Designing a nanobody against a LuxR-family regulator

The target is a two-component transcriptional regulator of the LuxR family from Nitrolancea hollandica Lb.

Target sequence: MNTSSSPPAEISPARLVIVDDHALVREGLRSMLEAEPDLHIAGEAANGREAIELCRRLRPDVVLMDLRMPVMDGIAATRRIKAEYPSTHVIILTIRDSPDYLTEAREAGADAYLLKEVSHQEIAATIRHVLQRQPVRQQWRL

Starting nanobody, numbered sequentially: DVQLVESGGGLVQPGGSLRLSCAASESIAGVLMMAWYRQGPGEQRELVAVIMSNGKTVYADSVKGRFTISRDNAKNMVYLLMSNLRPEDTAVYYCNRRFAPPWGQGTQVTVSS

Here is the predicted structure of the unmutated complex.
């Protein structure tokens, strides 16, 4: 946690939802990102349908969205979320780096596209950037 | 693509220990997460341990307290230290960073008396 030597952030922690069909992946991401004092995991989903429902209930600031999931994939979920909850930012976090997926994510309204091969610092920096809290040097350019 | 080669399996008695190794062909220092899976006879492949880029580890309930995943970024190695092994840990163990194919050859662990 921040110390008394510097003031805490003036804004409340960003409220995040993690969407990935692997429970251990979600647990790892949660524990890693919750180490950042300005980030809070408000919910988790195992597929796109659950993700949309959490957005309705929680109105998160950012969704970290995997692409390949059962029931409803991340592109379909992103399109729905951006249409229904335009103030919610969607960051795609996936194992695939394909021009087709990047184009589809952009057209669905994704705010960023990251590979699961990036570091946790890059994920946190991208979250802060889409929320206009810090500039980001980075590989997600949509 | 980064190639991953598993080794260190073998035959061990119940209660014994083994350390599995996963050698990567390229740097793993920037890789968000590395994982060990296993597949027992007639079973589906199961995710057993994950290590995140910041060193945080998570484990399946079936192996918590007995297995330890670790990584040595300087050597491009990921390890799985398995302790207090049980017959149900018998499986081919795979290292992976994509949580999907392609899979390496794996390394066989057999726990029997």
């Amino acid at each position: 946690m921040n110390t008394s030597s510097s003031p805490p952030a003036e804004i409340s922690p960003a409220r995040l939802v993690i969407v990935d069909d692997h429970a251990l992946v979600r647990e790892g991401l949660r524990s890693m990102l919750e180490a950042e004092p300005d980030l809070h995991i408000a919910g988790e989903a195992a597929n796109g349908r659950e993700a949309i429902e959490l957005c309705r209930r929680l109105r998160p600031d950012v969704v970290l969205m995997d692409l390949r999931m059962p029931v409803m994939d991340g592109i379909a979920a992103t399109r729905r979320i951006k249409a229904e909850y335009p103030s919610t930012h969607v960051i795609i976090l996936t194992i695939r780096d394909s021009p087709d997926y990047l184009t589809e994510a952009r057209e669905a309204g994704a705010d960023a596209y990251l590979l699961k091969e990036v570091s946790h610092q890059e994920i946190a920096a991208t979250i802060r950037h889409v929320l206009q809290r810090q500039p980001v040097r980075q590989q997600w350019r949509l | 693509d980064v190639q991953l080669v598993e080794s260190g399996g073998g035959l061990v008695q119940p209660g014994g220990s083994l350390r599995l190794s996963c050698a990567a062909s390229e740097s793993i220092a920037g890789v968000l997460m590395m994982a060990w899976y296993r597949q027992g006879p007639g079973e589906q492949r199961e995710l057993v341990a994950v290590i995140m880029s910041n060193g945080k580890t998570v484990y399946a309930d079936s192996v918590k307290g007995r297995f330890t995943i670790s990584r040595d970024n300087a050597k491009n190695m990921v390890y799985l230290l398995m302790s207090n092994l049980r017959p149900e840990d018998t499986a081919v163990y795979y290292c992976n960073r994509r949580f999907a194919p392609p899979w390496g050859q794996g390394t066989q662990v057999t726990v029997s008396s």

Nothing here has been assayed; all structures and effects on binding are computed.

Design 1. The edit K56->Y is, in a word, neutral for predicted binding relative to the starting nanobody, our first template. In the binder's CDR2, K56 rests against S31 on a target helix. Tyrosine keeps that contact and adds a hydrogen bond to the same serine, without evident benefit. The template retains lysine.

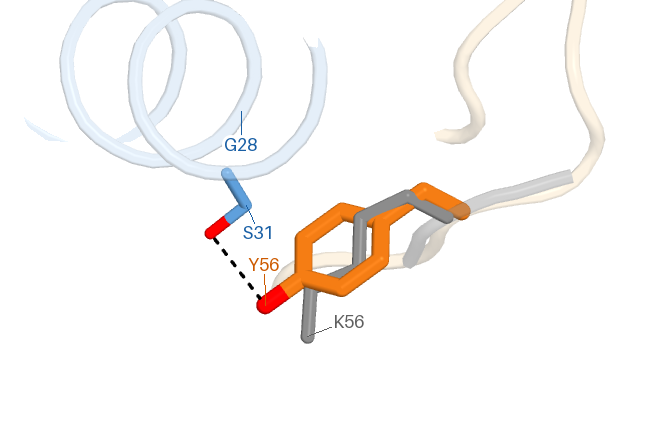
K56->Y near target G28 and S31, with the old side chain gray, the new one orange and target residues blue. Here and below, any dashes link polar atoms that lie close in one sampled model; only those that persist from model to model count as bonds in the text.

Design 2. With L32->P, S53->T and F99->Y together, the model says binding likely falls sharply. In the template, CDR1 residue L32 lies among target M32, K116, H120 and I123; CDR2 residue S53 hydrogen-bonds to target H120; and CDR3 residue F99 touches target V25. The variant cannot be placed reliably on the target. Proline lacks a backbone NH and could distort CDR1, but no single edit can be blamed. All three are discarded.

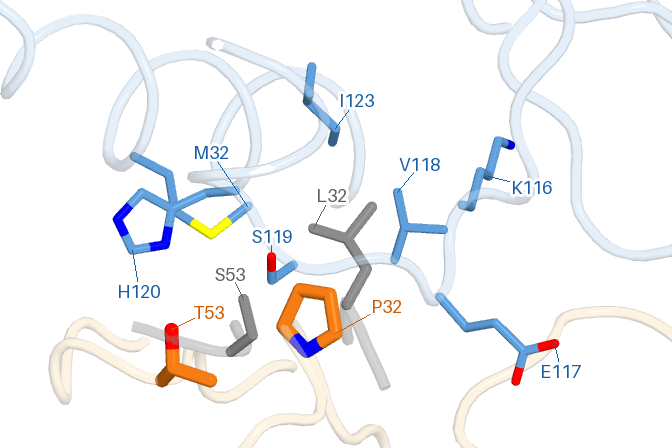
L32->P and S53->T beside target M32, K116 through H120, and I123.

Design 3. Under N54->L, V58->L and R97->G, predicted affinity drops steeply. Binder N54 had touched target M32 and H120, binder V58 had met target L24, E27 and G28, and binder R97 had formed a salt bridge with target E117. Glycine cannot make that bridge, but with three edits and no dependable structure, the cause remains open. The template stands.

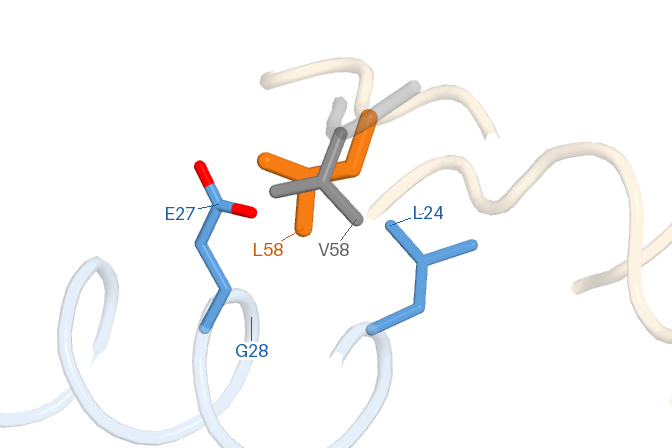
V58->L beside target L24, E27 and G28.

Design 4. The verdict on L32->D is that it seems to hurt modelled binding severely. The model finds no convincing arrangement for the complex. Binder L32 sits in a largely nonpolar niche that includes target M32 and I123, where a carboxylate would probably shed water with little compensation. Leucine stays.

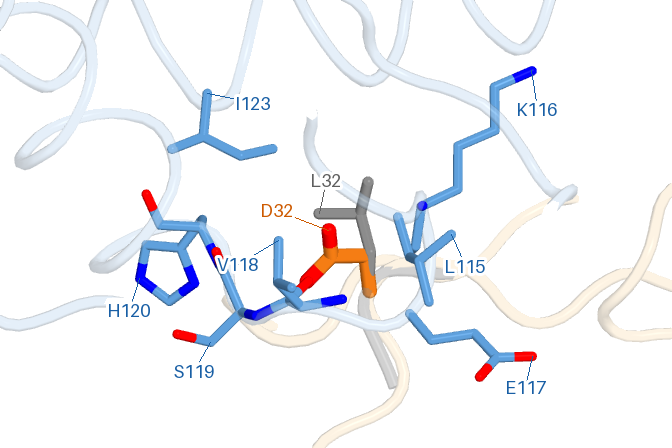
L32->D, overlaid on the template's pose, with target L115 through H120 and I123.

Design 5. In this binder, Y59->V leaves predicted binding about the same. Both the old and the new CDR2 side chains only graze target L24, so there is apparently little to gain or lose. The edit is not kept.

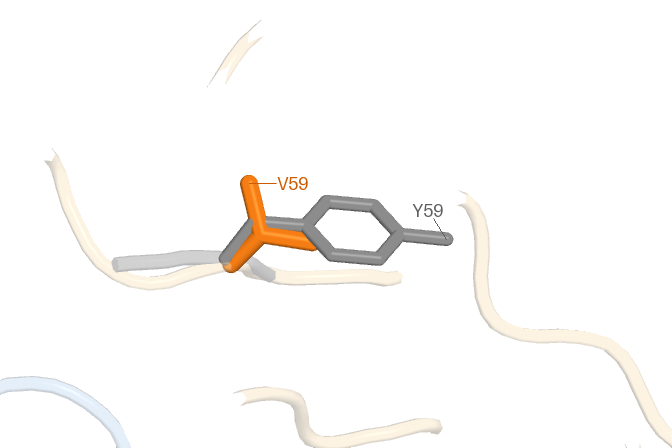
V59 and the tyrosine it replaces in Y59->V, with no target residue near enough to draw.

Design 6. For V58->A, the one-word summary of predicted binding is better. Binder V58 lies against L24, E27 and G28 of a target helix, whereas alanine touches only E27. Contacts appear elsewhere, however: binder V50 meets target L24, binder L32 reaches target L93, and binder G30 forms a backbone hydrogen bond with target S119. The smaller side chain probably lets the nanobody settle closer. This design becomes the template.

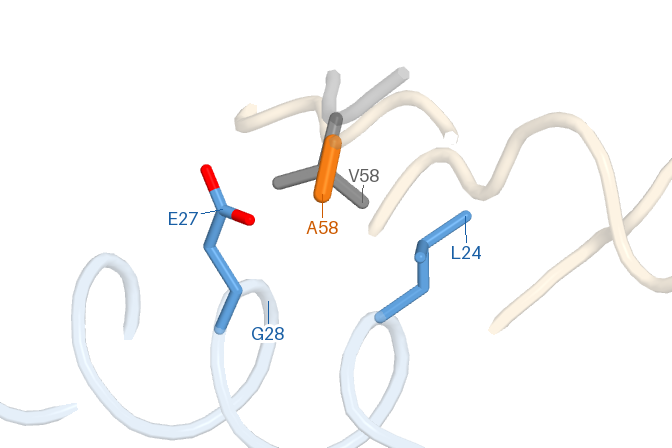
V58->A beside target L24, E27 and G28.

Design 7. According to the model, A58->L likely weakens binding greatly. Leucine still touches target E27, and binder R98 gains a hydrogen bond to the backbone of target I95. But CDR1 loses its backbone bonds to target V118 and S119, along with its contact to target L93. The order of alanine, then valine, then leucine suggests that bulk here props the surfaces apart. Alanine is retained.

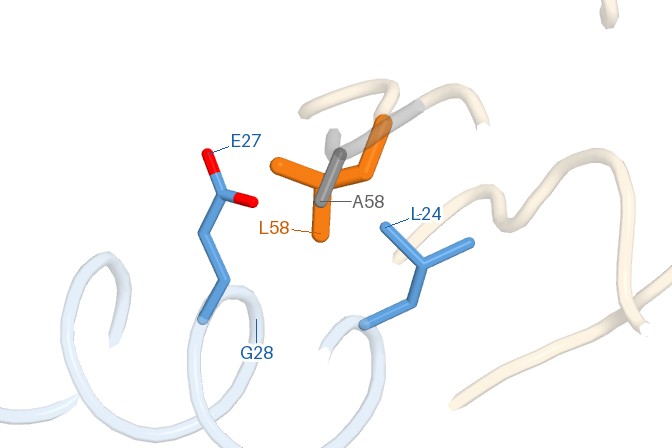
A58->L beside target L24, E27 and G28.

Design 8. Under K56->Y, now made on the A58 template, predicted affinity goes down. Lysine touches target S31 and M32; tyrosine instead lies along target E27, G28 and S31 and hydrogen-bonds to E27. The same CDR1 contacts vanish as in design 7. A ring tolerated in design 1 may fit poorly once the nanobody sits closer, and the edit is dropped.

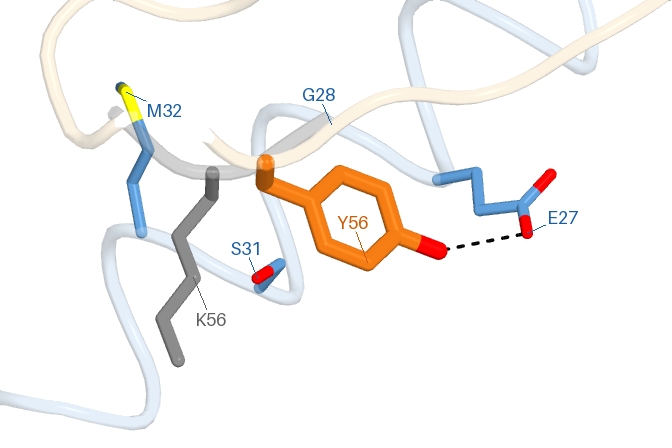
K56->Y with target E27, G28, S31 and M32.

Design 9. The note on L32->W reads: expected to harm binding badly. Tryptophan touches more of the target, including L29 and the loop from K116 to S119, and hydrogen-bonds to the K116 backbone. Yet it gives up target L93, binder M33 and M52 both lose target L29, and binder G30 loses its bond to target S119. The large ring appears to displace its neighbors, so the template keeps leucine.

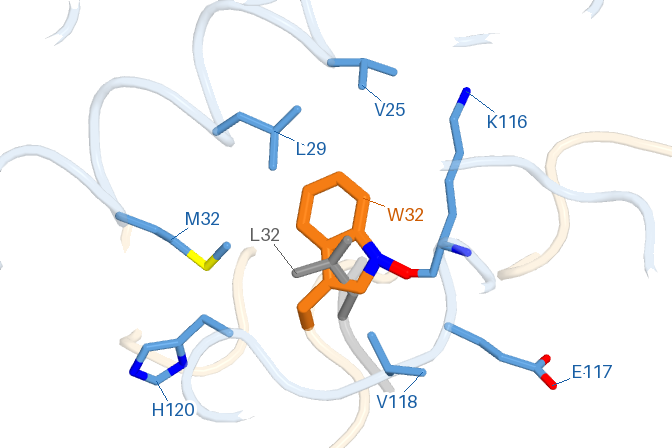
L32->W among target V25, L29, M32, K116, E117, V118 and H120.

Design 10. In this nanobody, P101->S improves predicted binding. Neither residue at this CDR3 position makes lasting contact with the target. Elsewhere, binder N54 gains a hydrogen bond to the backbone of target M32, while binder L32, M33 and F99 lose contact with target L93, L29 and V25, respectively. These shifts do not clearly explain the gain, though removing proline may relax the loop. S101 enters the template.

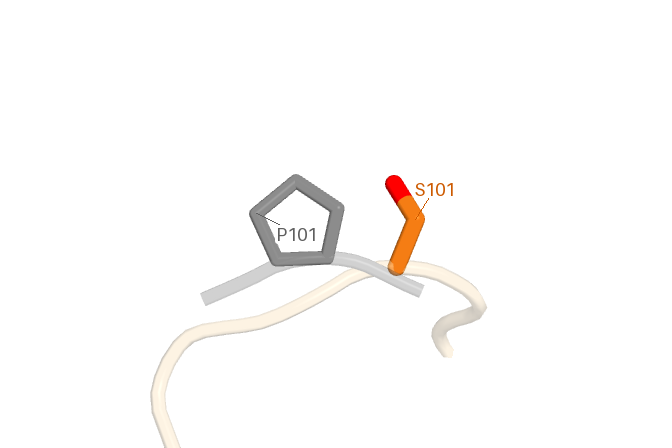
P101->S, with no target residue within drawing range.

Design 11. Summed up in a word, S53->T is neutral in the prediction. Threonine preserves the hydroxyl, the contact with target S119, and the hydrogen bonds to the side chain and backbone of target H120. Binder G30 also gains a backbone bond to target V118. There seems to be room for the extra methyl group but no reward, and serine stays.

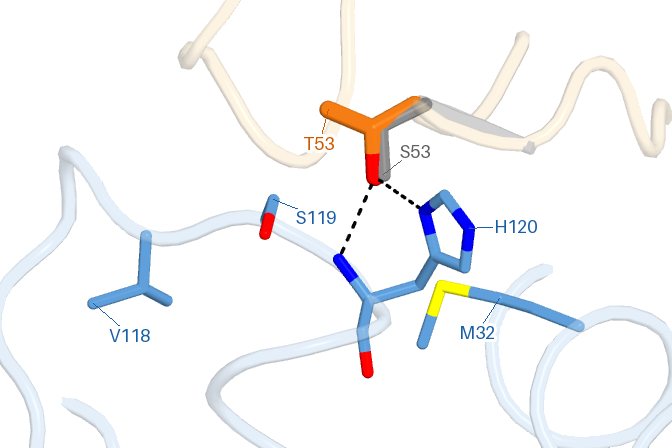
S53->T with target M32, V118, S119 and H120.

Design 12. From what the model says, N54->Q likely diminishes binding substantially. Binder N54 hydrogen-bonds to the backbone of target M32 and, through its own backbone, to target H120. Glutamine touches both residues but makes neither bond, and binder S53 and K56 lose contacts with target S119 and M32, respectively. One extra methylene apparently puts the amide out of register. The edit is rejected.

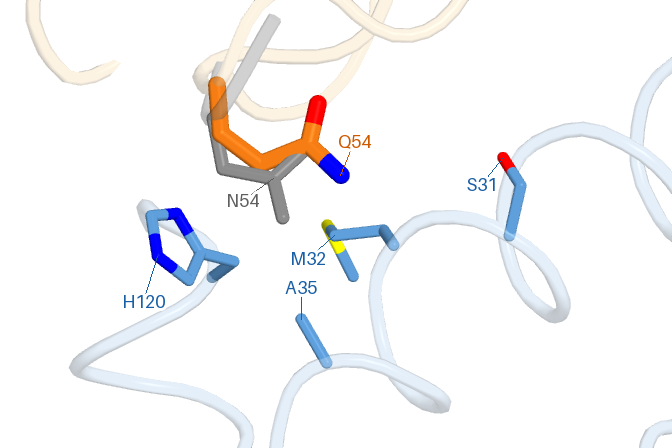
N54->Q with target S31, M32, A35 and H120.

Design 13. Under L32->Q, computed affinity falls a long way. Leucine had nestled against target M32, K116 and I123, with a backbone bond to target V118; the variant yields no trustworthy complex. Glutamine is uncharged and roughly leucine's size, so polarity itself is probably unwelcome here, as design 4 also suggests. The template is unchanged.

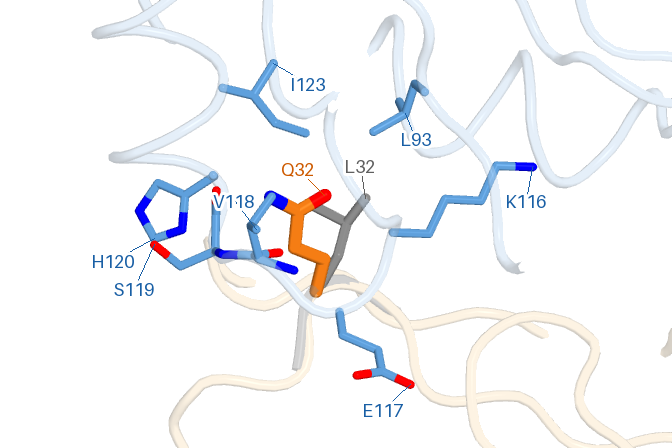
L32->Q, overlaid on the template's pose, with target L93, K116 through H120, and I123.

Design 14. The comment on K56->R is that it seems not to matter for predicted binding. Arginine keeps lysine's contacts with target S31 and M32, reaches target A35 and hydrogen-bonds to the S31 backbone. Binder L32 regains target L93, and binder K64 forms a salt bridge with target E27. Why these additions bring no advantage is unclear. Lysine remains.

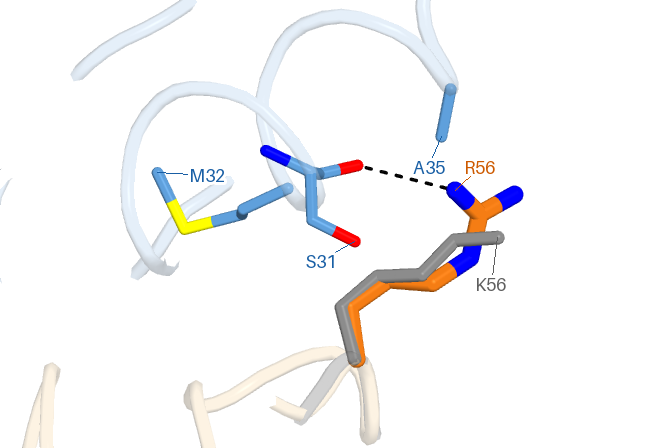
K56->R beside target S31, M32 and A35.

Design 15. In this binder, R98->G reduces predicted binding. In the current template, this CDR3 arginine only brushes target I95, as does glycine, so the contacts do not explain the loss. Glycine may make the loop too flexible, or remove a favorable charge near target E117. It is not adopted.

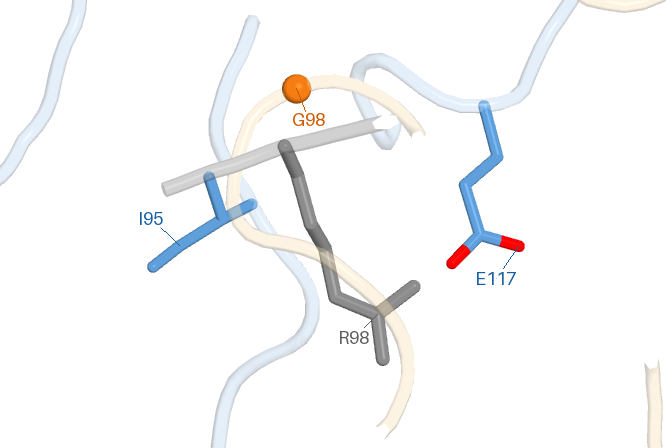
R98->G near target I95 and E117.

Design 16. Taking G30->N, R98->Q and F99->N together, the word for predicted binding is better. The backbone bond from binder position 30 shifts from target S119 to V118. Binder Q98 lies against target V25 and K116 and hydrogen-bonds to target D20 and K116, while binder N99 gives up phenylalanine's contact with target I95. Glutamine can both donate and accept hydrogen bonds, which suits an acid and a lysine, but its contribution is not isolated. All three edits join the template.

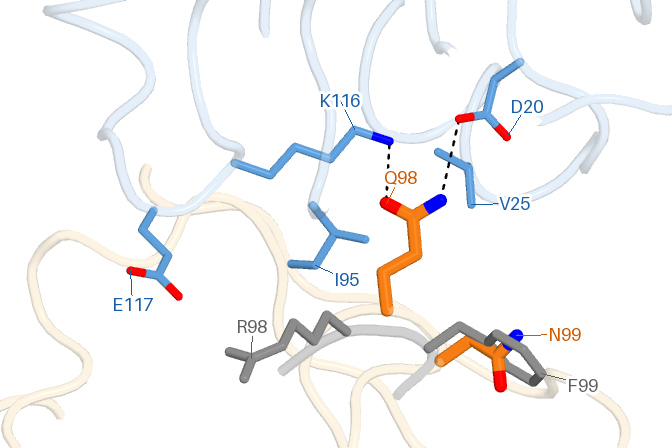
R98->Q and F99->N with target D20, V25, I95, K116 and E117.

Design 17. The model indicates that N54->K likely costs a great deal of binding. No reliable complex emerges. Lysine is long and charged and lacks the amide with which binder N54 bonds to the target M32 backbone. Together with design 12, this points to a need for a short polar side chain. Asparagine is kept.

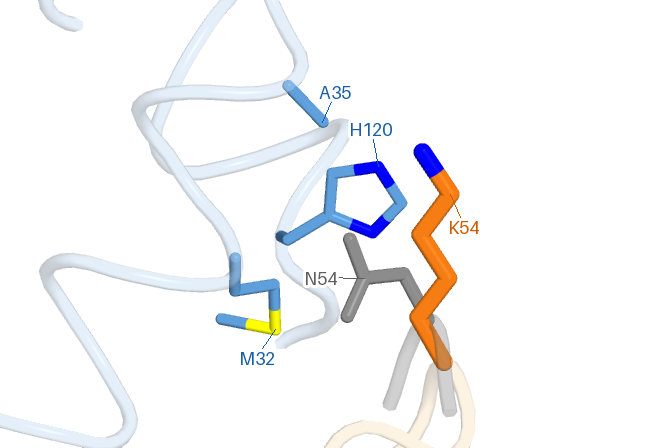
N54->K with target M32, A35 and H120.

Design 18. Under M52->F, expected affinity goes down markedly. Binder M52 fits against G28, L29 and M32 on the target helix. Phenylalanine loses L29; nearby, binder S53 loses target S119 and its bond to the H120 backbone, and binder N54 loses its bond to the M32 backbone. A rigid ring probably cannot follow this surface as flexible methionine does. The edit is discarded.

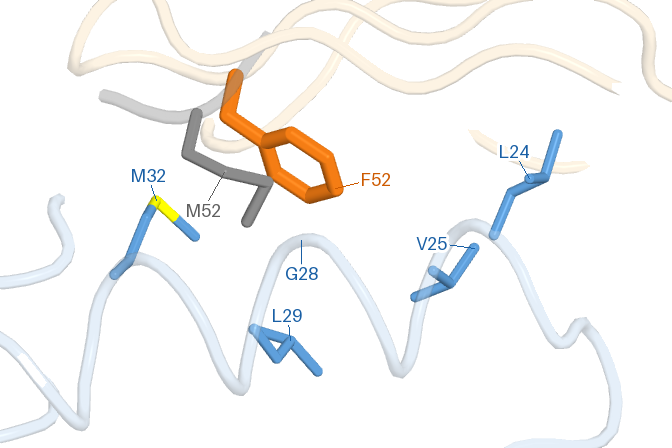
M52->F with target L24, V25, G28, L29 and M32.

The best design overall is design 16, which carries G30->N, V58->A, R98->Q, F99->N and P101->S. It is predicted to bind far better than the starting nanobody, and its interface is modelled with confidence.

Final sequence: DVQLVESGGGLVQPGGSLRLSCAASESIANVLMMAWYRQGPGEQRELVAVIMSNGKTAYADSVKGRFTISRDNAKNMVYLLMSNLRPEDTAVYYCNRQNASPWGQGTQVTVSS

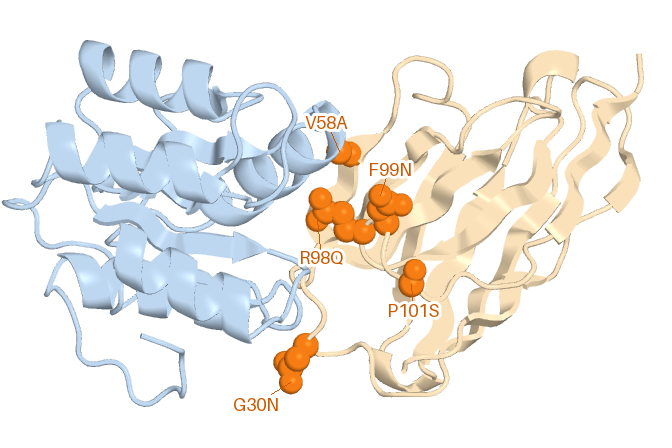
The final complex, with the target pale blue, the binder pale orange and side chains that differ from the start as orange spheres.

The predictions favor a binder that fits closely against the target helix from L24 to M32 and holds the target segment from K116 to H120 with hydrogen bonds. Binder position 32 does best with leucine, which meets target M32, K116 and I123, while the CDR1 backbone pairs with target K116 and V118. In CDR2, the model prefers flexible methionine at 52, a small hydroxyl residue at 53, asparagine at 54 and alanine at 58. Position 56 accepts lysine or arginine.

In CDR3, the favored design has serine at 101, a salt bridge from R97 to target E117, and bonds from Q98 to target D20 and K116, although neither R97 nor Q98 is tested alone. The predictions argue against polar or oversized residues at binder position 32, a ring at 52, longer side chains at 54, bulk at 58, tyrosine at 56 alongside A58, and glycine at 98. Extra contacts at one position tend not to help when they come at the expense of the CDR1 and CDR2 hydrogen bonds.